# Tuning a nanobody against a HicB family protein

The target, a HicB family protein from Actinomycetes: MSMNTSVIVNHYSYRVQWSAEDGEYVGTCAELPGLSWLDESPAKTLNGIQKVAGEAVADMEANGGKIPEPYGPLFV

The starting nanobody (VHH): QLQLVESGGGLVQAGGSMRLSCAASGTIGKNEGGWHRQAPGKQRELVAKIVYKYTDDDDSVKGRFTISRDNTKNTVYLQMNSLKVEDTAVYYCAAYVLAPIHRYYWGQGTQVTVSS

The predicted pose of the binder on its target:
């Protein structure tokens, strides 16, 4: 198992957006579609989605899945 | 259509324990699973949520309630210990799905009543 997964996750593209419908911020990760974390502030939301992304990558490695490469700065 | 069915609720004396189960009709996978509750006269509030192994719980239940999941059974659990009368509420299983349009899915709820 590669031990660089925490570094890779730190290089992912995260987005934090206000959801008026949910009354919370929604954090997402472009490289891990469908993954989200909701929280009351932008800072807490970013922290949460990064933690969740780390857990998702660990689960993918445990099950033999491919770890997505970071998109980098050209991601829109 | 993700369907969620709660079980395990009922009457319990203060200081007691109870485990709630939430069976999902499909894999929860990367989606958030969680428990919320609504006490009489109050708004529905988060109790605990879990995505993979990352969890968060409301301060009012920290140290007393534990959320967990069993991926092989598509089930989310809430272990409730040291129950207080203030924990009396309808408990709802929830999943948050970031589908084409984001959405919470809710169970029908299970009553938990804590008597002194």

Residues are numbered sequentially along each chain, not by an antibody scheme. The target site combines strand residues, including W37 and L38, with a helical face bearing K51, V52, E55, A56 and D59. Acidic D22, E24 and D39 and a loop from P33 to S36 also contribute.

Initially, the binder's CDR2 gathers around target W37 and the helix, CDR3 reaches target D22, T28, G34 and L38, and CDR1 meets target P33 and G34. Each step modifies the baseline, meaning the best design so far. All structures and outcomes come from computation, not measurement.

## 1. L98I/Y104F

What do two conservative CDR3 substitutions, L98I/Y104F, do?

Result: The pair is predicted to impair binding and is dropped. Binder L98 rests against target T28 and G34, while Y104 only grazes target D22 and L38. The variant cannot be placed reliably, and the effects of altered branching and a missing hydroxyl cannot be separated.

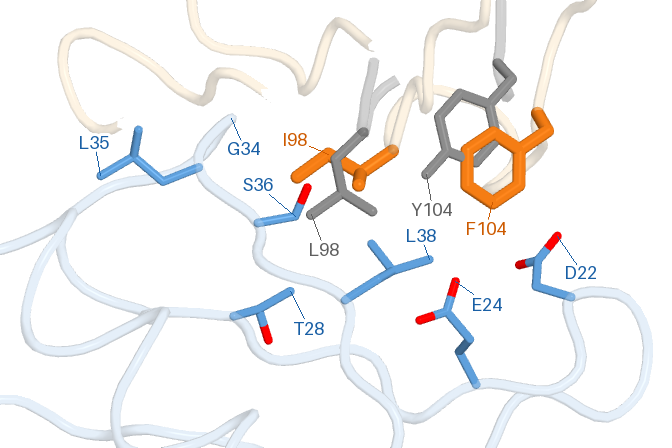
L98I/Y104F near target D22, T28, G34 and L38, with old side chains gray, new ones orange and target residues blue. Only one of the repeated predictions is pictured each time, with dashes for its possible hydrogen bonds; the description keeps to bonds found in a majority of the models.

## 2. Y96I

Can isoleucine replace a CDR3 tyrosine, as in Y96I?

Result: Y96I scores below the baseline, so tyrosine stays. Binder Y96 lies against target D22 and L38 and hydrogen-bonds to D22. The variant's pose is uncertain, but isoleucine has neither the broad ring nor the hydroxyl, which probably explains the cost.

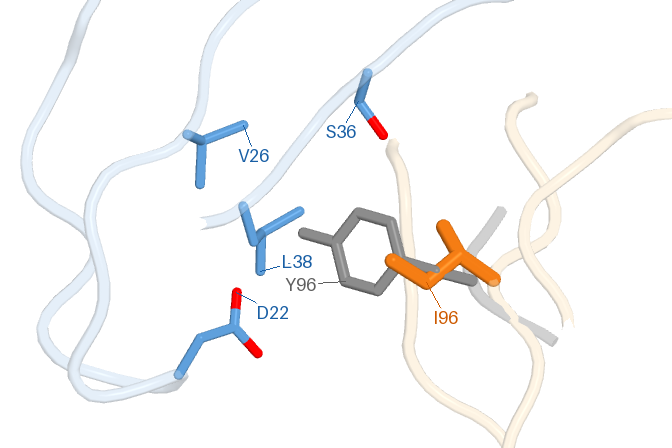
Y96I beside target D22, V26, S36 and L38.

## 3. E32L/Y96I

What if a CDR1 substitution joins it, giving E32L/Y96I?

Result: This pair is expected to hurt, and the starting design remains the baseline. Binder E32 has no consistent target partner, and no dependable pose emerges for the variant. Because Y96I is unfavorable alone, this step says little about E32L.

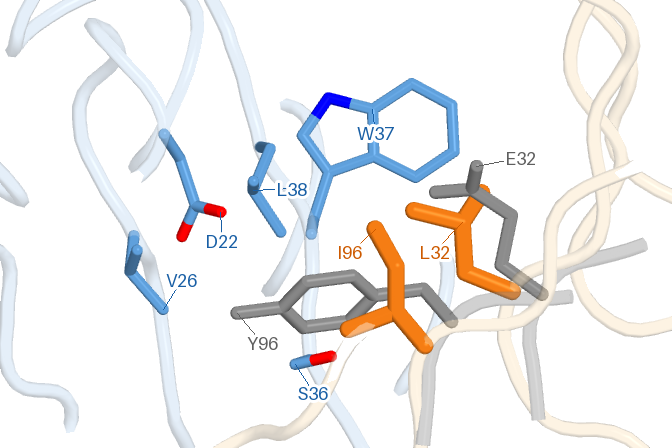
E32L/Y96I near target D22, S36, W37 and L38.

## 4. H102R

How does H102R, a longer and positively charged side chain in CDR3, fare?

Result: The modelled interface improves, and H102R enters the baseline. Histidine brushes target E21 and D22, whereas arginine lightly touches target Q17, V26 and T28. Elsewhere, binder Y104 gains a hydrogen bond to target E24, so the benefit may be indirect.

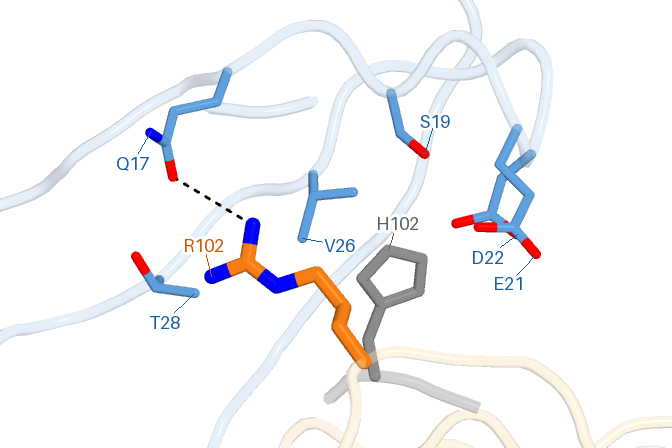
H102R with target Q17, E21, D22, V26 and T28.

## 5. Y52V

What follows when Y52V shrinks a CDR2 side chain?

Result: Y52V is predicted to be very damaging and is discarded. Binder Y52 spans target L35 and helix residues E55, A56 and D59. Valine is probably too short to cover that surface, though the variant has no trustworthy pose to confirm this.

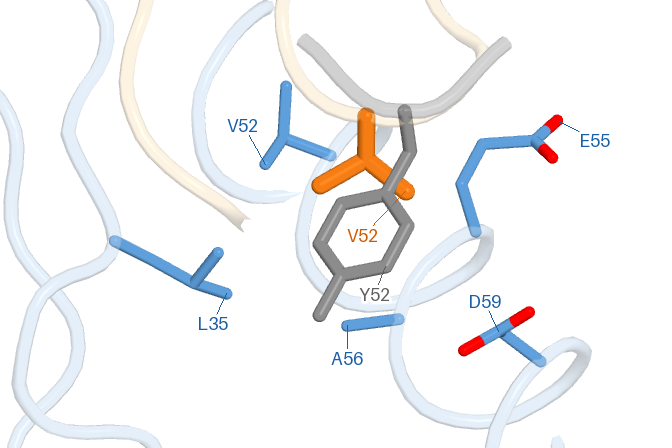
Y52V laid onto the earlier design's pose, by target L35, E55, A56 and D59.

## 6. V51T/Y104I

How do V51T in CDR2 and Y104I in CDR3 act together?

Result: They score far below the baseline, which stands. Binder V51 sits against hydrophobic target W37 and V52, where threonine's hydroxyl may be unwelcome. Binder Y104 contacts target D22 and L38 and makes a hydrogen bond to E24 that an isoleucine side chain cannot supply. The variant's placement is unresolved, and either substitution could be responsible.

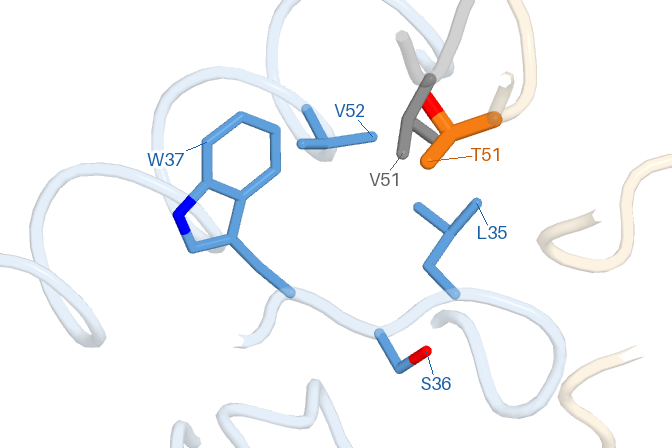
V51T beside target L35, S36, W37 and V52.

## 7. Y52F

Does removing only a hydroxyl, through Y52F, matter?

Result: Y52F is expected to hurt, so tyrosine is retained. Phenylalanine keeps the same target partners, L35, E55, A56 and D59, so the contacts do not explain the decline. The hydroxyl may suit this partly acidic patch.

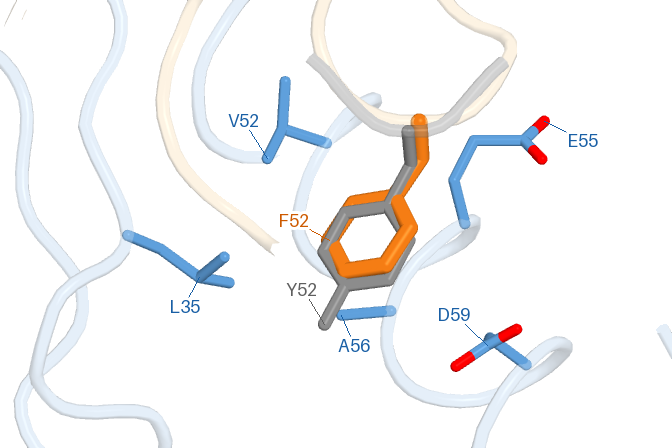
Y52F against target L35, E55, A56 and D59.

## 8. Y52R

What about a positive charge at the same position, Y52R?

Result: Y52R is predicted to impair binding severely and is set aside. Arginine could in principle pair with target E55 or D59, but the variant finds no convincing pose. Charge apparently cannot replace the ring's fit against those residues, L35 and A56.

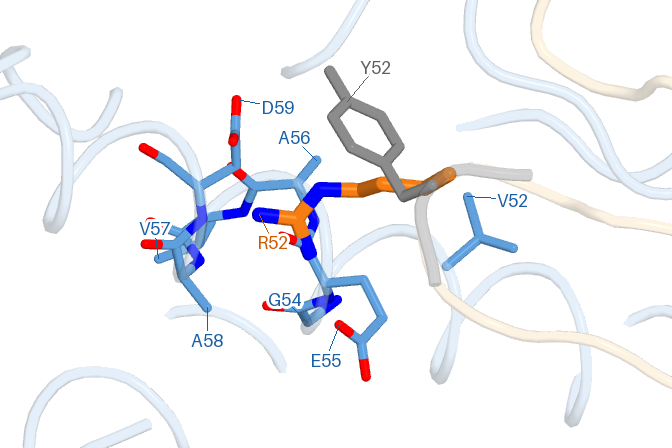
Y52R laid onto the earlier design's pose, near target E55, A56 and D59.

## 9. Y54D

How does another CDR2 tyrosine respond to Y54D?

Result: The modelled interface deteriorates sharply, and Y54 stays. Its ring lies against target W37, G48, K51 and V52. No reliable pose is available for aspartate, but a short, charged group probably covers this surface poorly, even with a lysine nearby.

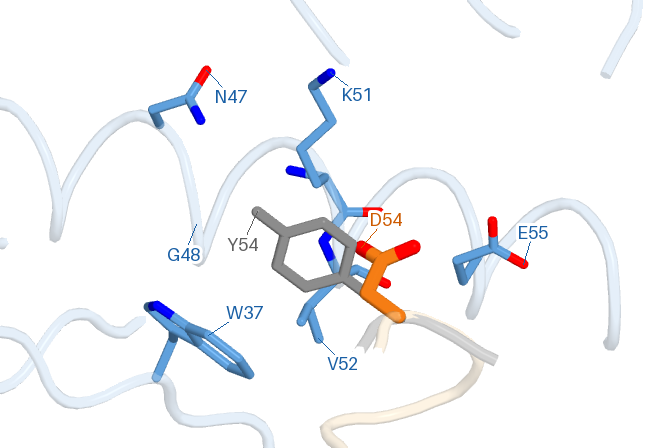
Y54D laid onto the earlier design's pose, by target W37, G48, K51 and V52.

## 10. V51A/Y104R

What happens with V51A/Y104R, which trims CDR2 and adds charge to CDR3?

Result: The pair is predicted to improve binding, and both substitutions carry forward. Binder A51 preserves valine's contacts with target W37 and V52. Binder R104 still lies against target D22 and L38, adds a backbone hydrogen bond to D22, and replaces the hydrogen bond to E24 with a salt bridge.

Binder E32 now nestles against target W37 and L38, and binder K49 gains a salt bridge to target D39. Meanwhile, binder K30 releases target P33 and G34, and Y96 loses its hydrogen bond to target D22. Arginine plausibly suits the acidic patch, but neither substitution can be credited alone.

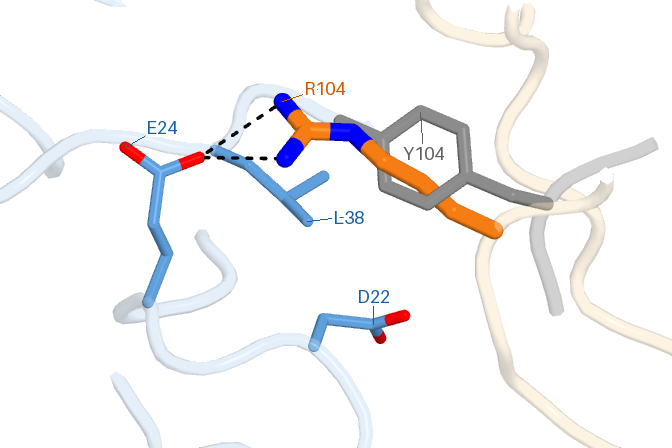
Y104R with target D22, E24 and L38.

## 11. E32F/K49W

What do two aromatic rings, E32F in CDR1 and K49W in CDR2, bring?

Result: They are expected to hurt badly and are not kept. Both rings touch target W37, and F32 also meets target L38. However, the original residues' hydrogen bonds to target S36 and the L38 backbone vanish, along with the D39 salt bridge. The binder repositions: K53 pairs with target D59, but Y54 leaves target V52 and D56 leaves target W37. Added bulk and lost polar bonds may both contribute.

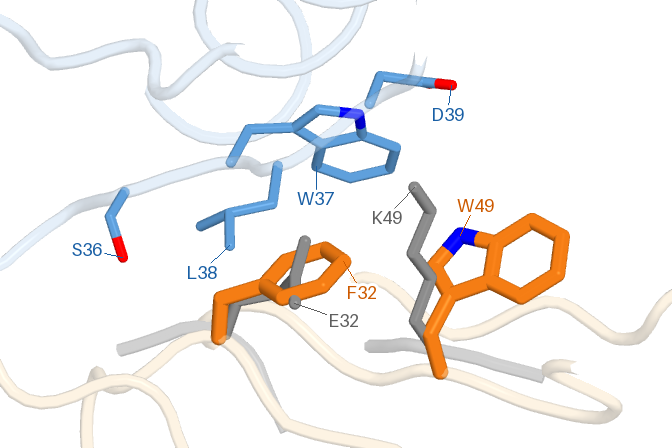
E32F/K49W along target S36, W37, L38 and D39.

## 12. A51M/R104K

How does A51M/R104K, enlarging one side chain and exchanging one base for another, compare?

Result: It scores far below the baseline, so A51 and R104 remain. Methionine reaches target L35 as well as W37 and V52. Lysine keeps the salt bridge to target E24 but loses arginine's contacts with D22 and L38, although binder R102 now pairs with D22. Crowding by methionine or loss of arginine's flat guanidinium group could be the cause.

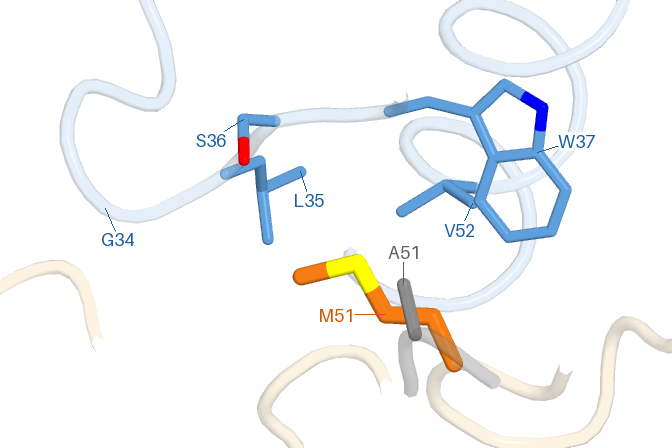
A51M near target L35, W37 and V52.

## 13. K49L

What is the effect of making a CDR2 lysine nonpolar with K49L?

Result: K49L is predicted to be highly damaging and is rejected. Binder K49 leans on target W37, hydrogen-bonds to the L38 backbone and pairs with D39. The variant's pose is uncertain, but leucine could supply only the packing, suggesting that lysine's charged tip matters.

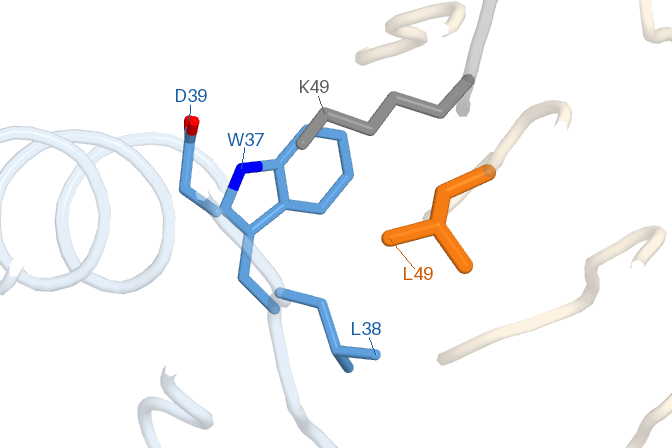
K49L beside target W37, L38 and D39.

## 14. N31Y/Y52V

What if CDR1 gains a tyrosine while CDR2 gives one up, in N31Y/Y52V?

Result: The modelled interface deteriorates greatly, leaving the baseline unchanged. Binder N31 skims target G34 and S36, while Y52 covers target L35 and the helix. Neither replacement holds a stable contact, and the binder moves, losing CDR3 contacts with target E21, G34 and S36. Given step 5, Y52V could account for the decline.

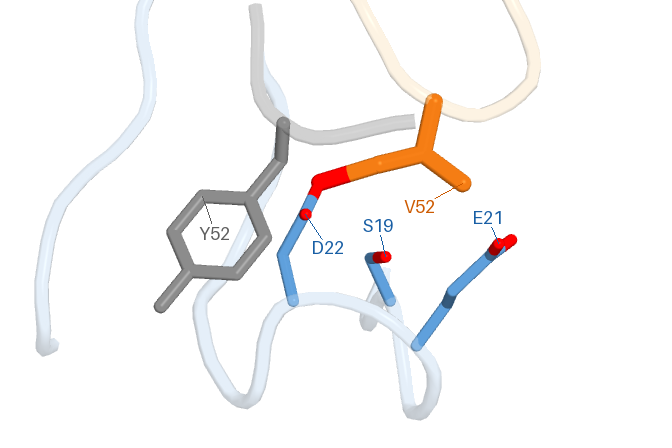
Y52V with the old binder laid onto the new pose, showing target S19, E21 and D22.

## 15. E32L

How does the CDR1 substitution E32L behave alone?

Result: E32L is expected to help and joins the baseline. Leucine gives up hydrogen bonds to target S36 and L38 but stays against W37 and L38, hydrophobic neighbors that probably suit it better than they suit glutamate. Binder R104 trades its backbone hydrogen bond to target D22 for a salt bridge, while R103 loses its pairing with target E21. Y96I may have masked a benefit in step 3, though the baseline has also changed since then.

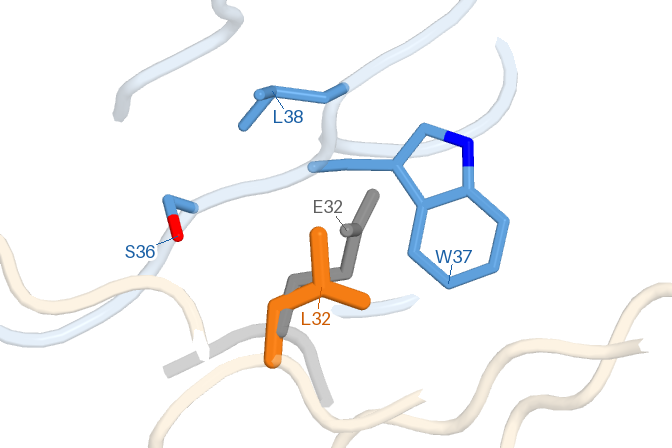
E32L against target S36, W37 and L38.

## 16. A51V/R102F

What comes of A51V/R102F, restoring a CDR2 valine and placing a ring in CDR3?

Result: The pair is predicted to impair binding greatly and is dropped. Binder A51 contacts target W37 and V52, while R102 only brushes target V26 and T28. The variant cannot be positioned with confidence. Earlier baselines accommodate valine, which casts suspicion on R102F without isolating it.

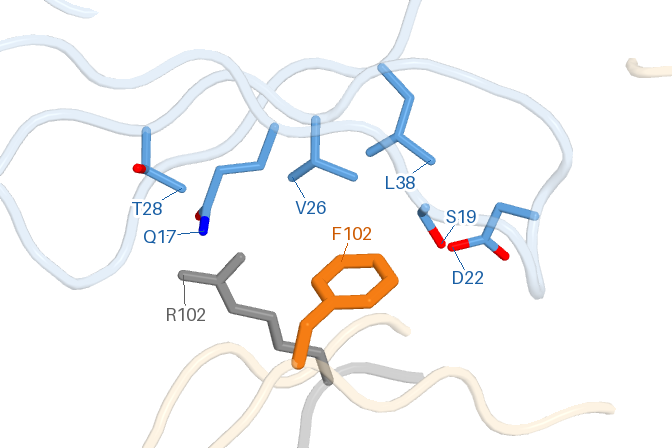
R102F near target Q17, D22, V26 and T28.

## What this target wants

The best design carries E32L/V51A/H102R/Y104R and scores far above the start, with a confidently predicted interface.

Its sequence: QLQLVESGGGLVQAGGSMRLSCAASGTIGKNLGGWHRQAPGKQRELVAKIAYKYTDDDDSVKGRFTISRDNTKNTVYLQMNSLKVEDTAVYYCAAYVLAPIRRRYWGQGTQVTVSS

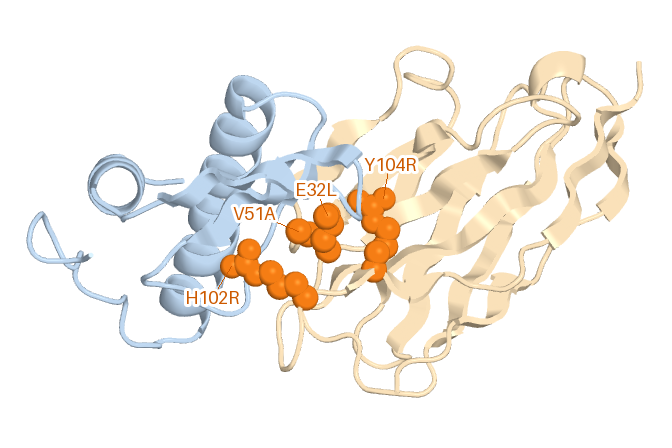
The final complex, with the target pale blue, the binder pale orange and side chains that differ from the start as orange spheres.

The predictions favor nonpolar contact around target W37, L38 and V52, supplied by binder L32 and a small residue at 51, although alanine is never tested alone. They favor tyrosines at binder 52 and 54 against the target helix, and at 96 against target V26, S36 and L38.

Positive charge is favored where binder K49 meets target D39 and where binder R104 meets target D22 and E24. Arginine is also preferred at binder 102, despite its light contact.

The predictions argue against shrinking those tyrosines, replacing Y52 even with phenylalanine or arginine, or exchanging K49 for a hydrophobic residue.